The target is ribonuclease P protein component 4 from Candidatus Micrarchaeota.

Target sequence: MDSRRKNIIKSSVSSSIEKLLNQSRTAYSDGNLTRSIRYVRMAFELLKKHKVKLPAELKNSFCRKCCLIWIPDKTLKIKFDTKNNCLRVVCNCGYSKRL

Starting nanobody, numbered sequentially along the chain: DVQLVESGGGSVQAGGSLRLSCAASGRISSFFYMAWFRQAPGKEREFVVAIQISYGRASYADSVKGRFTISVDNAKDTVYLQMNSLKPEDTAVYYCAAIRPTPGGSGQIFYWGLGTQVTVSS

This is the structural model for those sequences.
């Protein structure tokens, strides 16, 4: 029962993180950058507090440095790193990571 | 593990259009990104565009932005590249790629197609 209850809690937190990131995307498209960033900060705080392991897709949804929601060609660019043969994301703030 | 087959290449005059297709042998929804690259004779392989499969959002190389459009047909497990306002500089072999994260998530695994030739004459 305890391990099942812990799994339900982590699943619920992961669902909350995903909902916050979706709300961030909506706020950004509505032109409300302040609210968009607030939603990402809330999602990032939940992730840190509960030590939730995000799938790679969600990890690439926002900037961990400036909390900007990542929308290709709007808030980030995808570039190819020829030296390391990998795709990278580059945030508008200048932060870069492997995709 | 997955096979990618490009088609739709050919010869056109400058200003013309072509539509490339990339058919996957497996479910494209299982990939992280799909992409188009190109390689002209004597040059390194160049990134053209990548699309995030789950959200359908794309990032283009500056040289093609506004002229090329990537799209996805999940039902056919096929990715398309609509190439408009073609220039002689677009002449290359175009390669489709599918990308998954490595186990553990620290790296990337690329699956490459065989390529299709695009030739743009002035």
């Amino acid at each position: 029962m305890d391990s099942r209850r812990k799994n339900i809690i982590k699943s619920s937190v992961s669902s909350s993180i995903e909902k916050l990131l979706n709300q961030s995307r909506t706020a950004y498209s509505d032109g409300n950058l302040t609210r968009s960033i607030r939603y990402v900060r809330m999602a990032f705080e939940l992730l840190k507090k509960h030590k939730v392991k995000l799938p790679a897709e969600l990890k690439n949804s926002f900037c961990r440095k400036c909390c900007l929601i990542w929308i290709p060609d709007k808030t980030l660019k995808i570039k190819f790193d020829t030296k390391n043969n990998c795709l990278r994301v580059v945030c508008n703030c200048g932060y870069s990571k492997r995709l | 593990d997955v096979q990618l087959v490009e088609s739709g290449g050919g010869s056109v005059q400058a200003g013309g259009s072509l539509r490339l297709s990339c058919a996957a042998s497996g479910r494209i929804s299982s990939f992280f990104y799909m992409a188009w690259f190109r390689q002209a004779p004597g040059k390194e392989r160049e990134f053209v565009v990548a699309i995030q499969i789950s959200y359908g959002r794309a990032s283009y190389a500056d040289s093609v932005k506004g002229r090329f459009t990537i799209s996805v047909d999940n039902a056919k497990d096929t990715v398309y590249l609509q190439m408009n306002s073609l220039k002689p500089e677009d002449t290359a072999v175009y390669y489709c790629a599918a990308i998954r994260p490595t186990p553990g998530g620290s790296g990337q695994i690329f699956y490459w197609g065989l390529g299709t030739q695009v030739t743009v004459s002035s």

All structures and binding effects here are computed estimates that experiments would need to confirm.

Problem: How does predicted affinity change with the binder mutations Q52L+S59I+P101M+G107Q?

Solution: It falls sharply, and no reliable complex emerges. In CDR2, S59 hydrogen-bonds to target D73 and the backbone of target I78. Isoleucine lacks the necessary hydroxyl, a plausible cause, though four simultaneous mutations leave the blame uncertain.

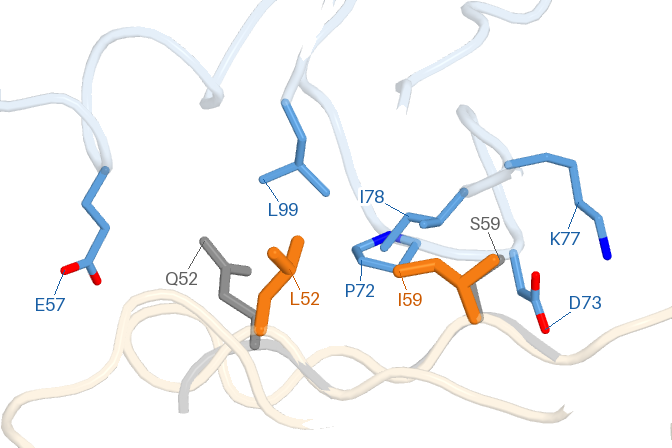
S59I and Q52L, overlaid on the earlier pose near target P72, D73 and I78, with old side chains gray, new ones orange and target residues blue. Only one of the repeated predictions is pictured each time, with dashes for its possible hydrogen bonds; the description keeps to bonds found in a majority of the models.

Problem: What does F32H+P101L do to recognition of the target?

Solution: Predicted recognition improves. In CDR1, F32 lay against target A56, E57, N60 and L99, whereas H32 keeps only E57. In CDR3, leucine reaches target A56 and L99 where P101 made no lasting contact, and binder G104 gains a backbone hydrogen bond to target K59. CDR3 seems to take over this nonpolar patch. This design becomes the parent sequence.

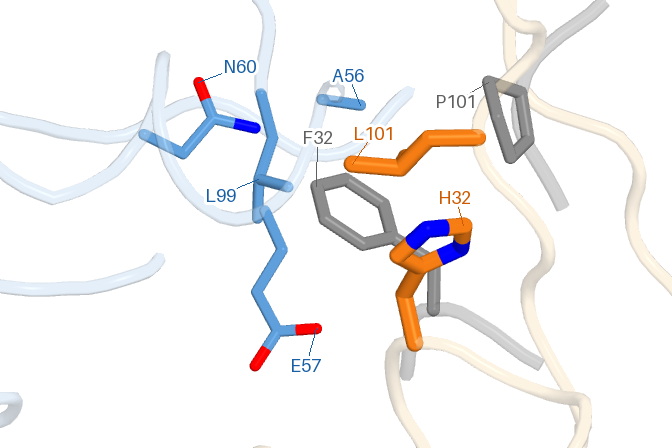
F32H and P101L beside target A56, E57, N60 and L99.

Problem: Suppose R57N is introduced. What happens to binding?

Solution: It is predicted to improve. R57 in CDR2 rested on target P72, and asparagine rests on both I71 and P72. A shorter, neutral side chain may fit this loop better on a target rich in positive charge. R57N joins the parent sequence.

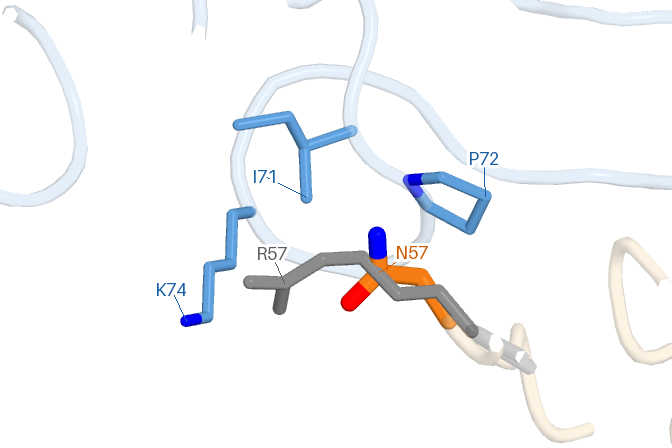
R57N with target I71, P72 and K74.

Problem: After L101P, does binding go down?

Solution: Yes, predicted binding goes down. Restoring proline keeps the contact with target A56 but gives up target L99. This suggests that leucine's nonpolar reach contributed to the earlier gain, and L101 stays.

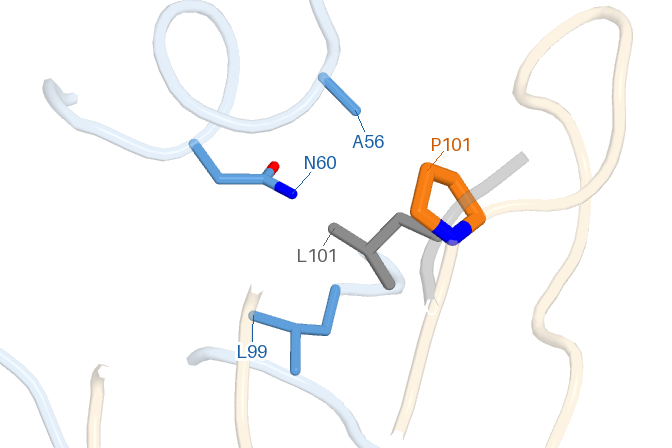
L101P with target A56, N60 and L99.

Problem: What change in predicted affinity results from Q108E?

Solution: It drops steeply, leaving no trustworthy pose. Q108 in CDR3 sits against target C86 and L87 and hydrogen-bonds to the backbone of target L87 and L99. Glutamate has nearly the same shape, but is charged and cannot donate a hydrogen bond, so the amide probably matters.

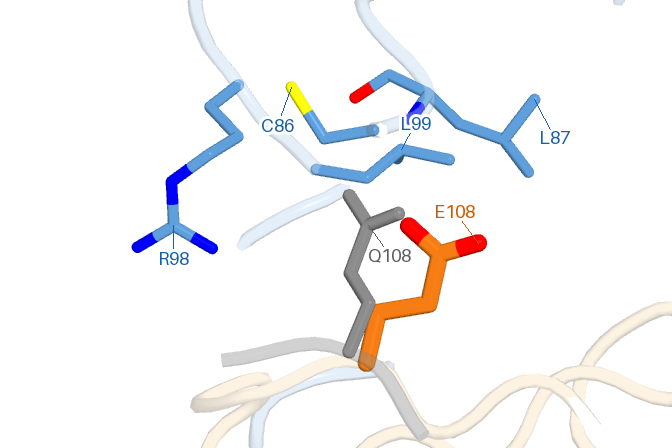
Q108E, overlaid on the earlier pose, with target C86, L87, R98 and L99.

Problem: How does G104S affect recognition?

Solution: Modelled recognition looks essentially the same. The backbone hydrogen bond from this CDR3 position to target K59 fades to a glancing contact, so that bond appears dispensable. The parent sequence is unchanged.

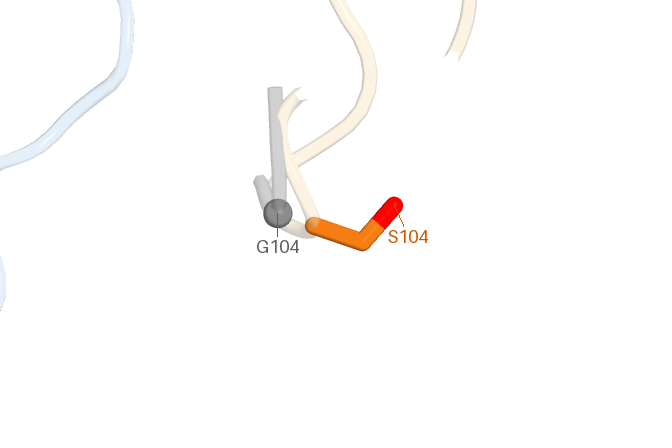
G104S, with no target residue near enough to draw.

Problem: If the binder carries Y55R, what becomes of binding?

Solution: It is expected to weaken greatly. In the parent sequence, Y55 in CDR2 leans on target R25 and hydrogen-bonds to it. Arginine holds no stable contact, perhaps repelled by the like charge. The pose shifts, separating binder Q52 from target P72 and breaking the binder's S54 hydrogen bond to target E57 and K65 salt bridge to target D73.

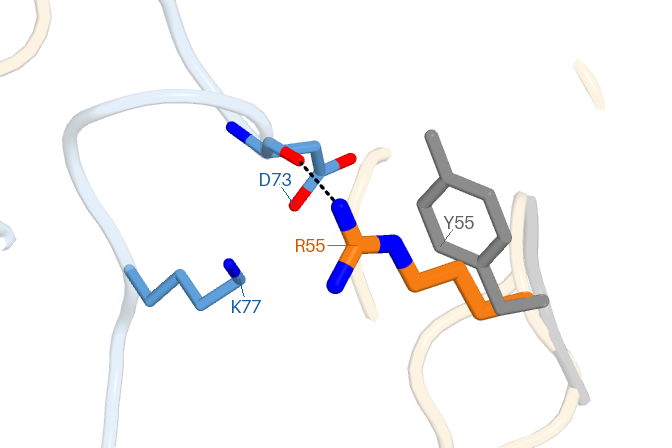
Y55R, with the old binder overlaid on the new pose, and target D73 and K77.

Problem: Does Q108M lower binding?

Solution: Yes, predicted binding falls a long way, with no dependable pose. Methionine is neutral and similar in length to glutamine, but cannot replace its hydrogen bonds to the target backbone. Unwanted charge is therefore unlikely to be the whole explanation for Q108E.

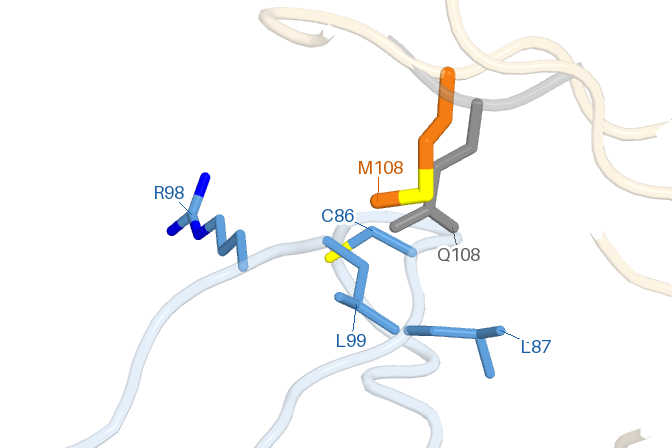
Q108M with target C86, L87, R98 and L99.

Problem: Describe how predicted affinity responds to P103R+G104L+Q108E+F110R.

Solution: It falls heavily, and the model finds no convincing complex. Q108E was already enough to do this alone. Replacing F110 also removes an aromatic partner for target F80, but the separate cost of this and the other CDR3 mutations cannot be read here.

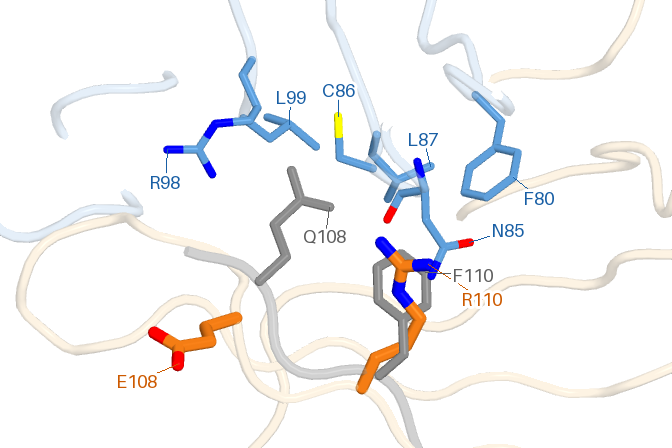
Q108E and F110R, overlaid on the earlier pose, with target F80, C86, L87 and L99.

Problem: What is the effect of A58I+S59R+T102L+G105S on recognition?

Solution: Predicted recognition suffers badly, with no credible pose. Binder A58, T102 and G105 only brushed the target, while S59 nestled against target P72 and I78 and made two hydrogen bonds. A bulky arginine there is the leading suspect, though this design does not isolate it.

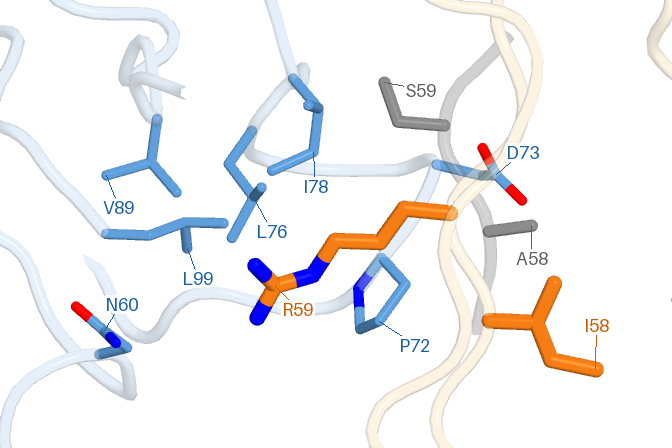
S59R and A58I with target P72, D73, L76 and I78.

Problem: Suppose G104A is made. How does binding respond?

Solution: The prediction shows little change. Like serine, alanine loses the backbone hydrogen bond and just grazes target K59. Small side chains seem interchangeable here, and the parent sequence keeps glycine.

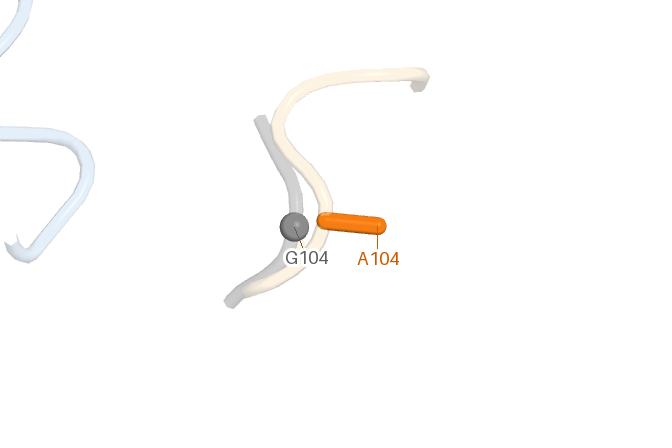
G104A, with no target residue within drawing range.

Problem: Is binding reduced after Y33W+Y55N+A58Y+G107Q?

Solution: Yes, computed binding is much weaker. W33 preserves the CDR1 contacts with target I78 and L99, while Y58 and Q107 hardly engage the target. N55 loses target R25, and binder A50 and Q52 lose target I78 and P72, respectively. The loss of R25 echoes Y55R, but the other mutations may share responsibility.

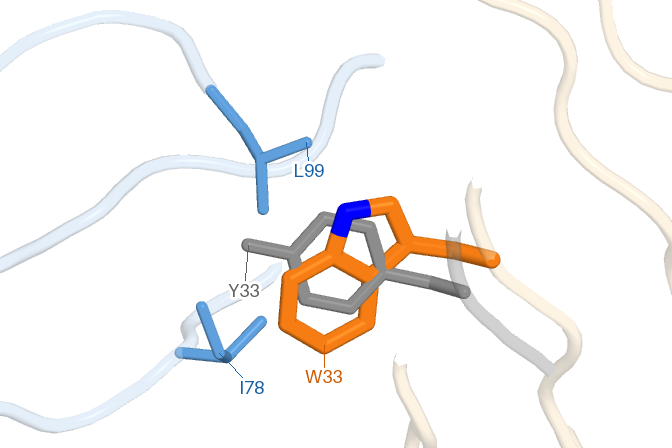
Y33W with target I78 and L99.

Problem: Where does predicted affinity go with L101Y+S106G?

Solution: It holds steady. Tyrosine keeps leucine's contacts with target A56 and L99, adds target E57 and N60, and hydrogen-bonds to N60. Binder position 106 skims target R98 either way. The added contacts bring no evident net benefit, so neither mutation is kept.

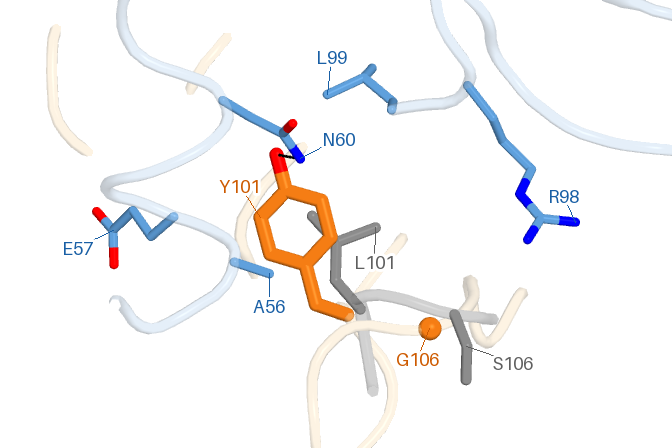
L101Y and S106G with target A56, E57, N60, R98 and L99.

Problem: How well does the binder recognise the target after Q108Y?

Solution: Far less well, by prediction, and no reliable pose is found. Tyrosine can hydrogen-bond, but its bulky ring probably cannot reproduce glutamine's fit against the backbone of target L87 and L99. Charged, nonpolar and aromatic replacements all point to a need for that amide.

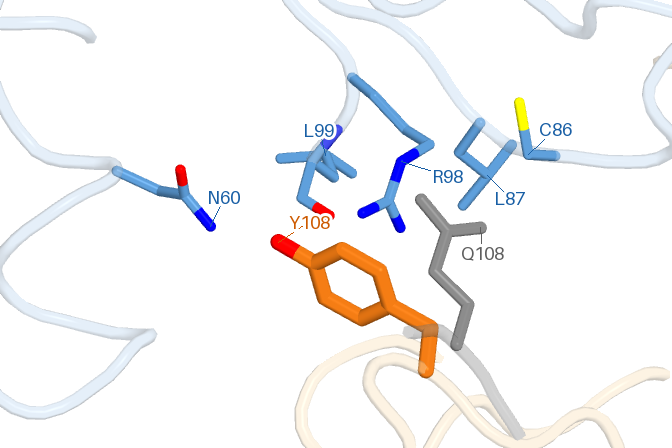
Q108Y, overlaid on the earlier pose, with target C86, L87, R98 and L99.

Problem: Suppose Y55H+G56L+G104S+S106R is introduced. What happens to binding?

Solution: It is predicted to improve. Unlike arginine or asparagine, histidine preserves both the packing and the hydrogen bond with target R25. L56 has no persistent contact, S104 and R106 only brush target K59 and R98, and binder Q52 loses target P72. These contacts do not explain the gain, and G104S alone made little difference. All four mutations enter the parent sequence.

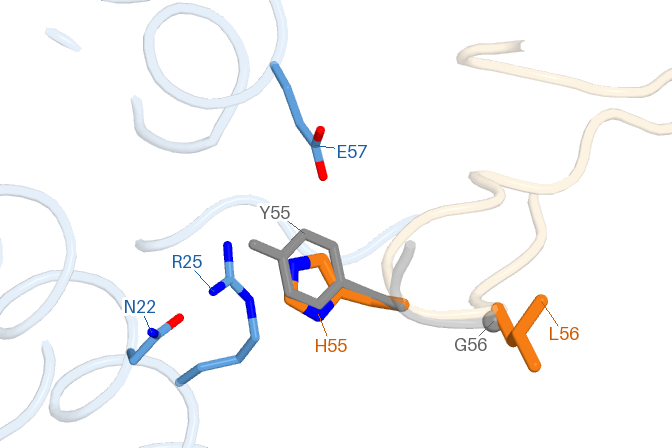
Y55H and G56L with target N22, R25 and E57.

Problem: With S59R, does binding go down?

Solution: Yes, predicted binding drops sharply. Arginine still touches target I78 but loses P72 and both hydrogen bonds. Binder Y33 and A50 also lose target I78, and binder F47 loses target F80. New contacts from binder F37, E44 and H55 to target L87, T82 and E57, respectively, do not compensate. The long side chain probably pries apart a snug site.

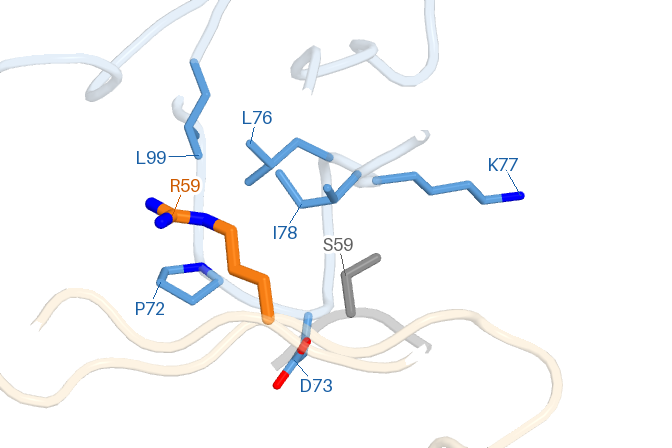
S59R with target P72, D73, K77 and I78.

The best design carries F32H+Y55H+G56L+R57N+P101L+G104S+S106R. It has a confidently modelled interface and is predicted to bind far better than the starting nanobody.

Final sequence: DVQLVESGGGSVQAGGSLRLSCAASGRISSFHYMAWFRQAPGKEREFVVAIQISHLNASYADSVKGRFTISVDNAKDTVYLQMNSLKPEDTAVYYCAAIRLTPSGRGQIFYWGLGTQVTVSS

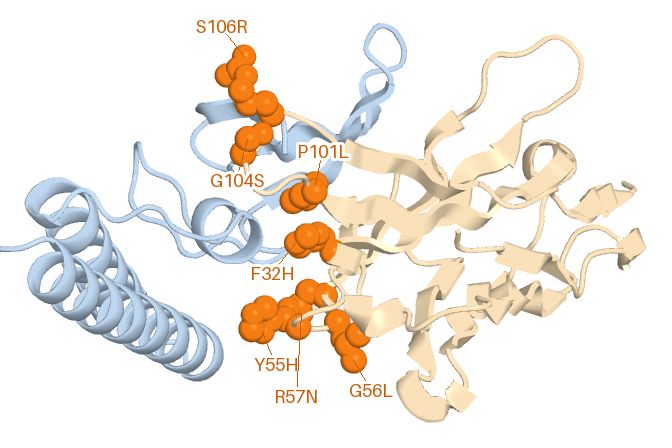
The final complex, with the target pale blue, the binder pale orange and side chains that differ from the start as orange spheres.

For this target, the predictions favor nonpolar cover over I78, F80, C86, L87 and L99, supplied by binder Y33, F37, F47, A50, I99 and F110. Two polar binder residues appear to anchor that surface: glutamine at 108, bonding to the backbone of target L87 and L99, and a small serine at 59, bonding to target D73 and the I78 backbone. Binder D62 and K65 add salt bridges to target K77 and D73, though neither is tested by mutation.

Around this core, the predictions favor a hydrogen-bonding ring at binder position 55 for target R25, asparagine over arginine at 57 for target I71 and P72, and a side chain such as leucine at 101 that spans target A56 and L99. Position 104 tolerates glycine, alanine or serine. They argue against replacing Q108, putting bulk at 59, placing arginine at 55 or returning proline to 101.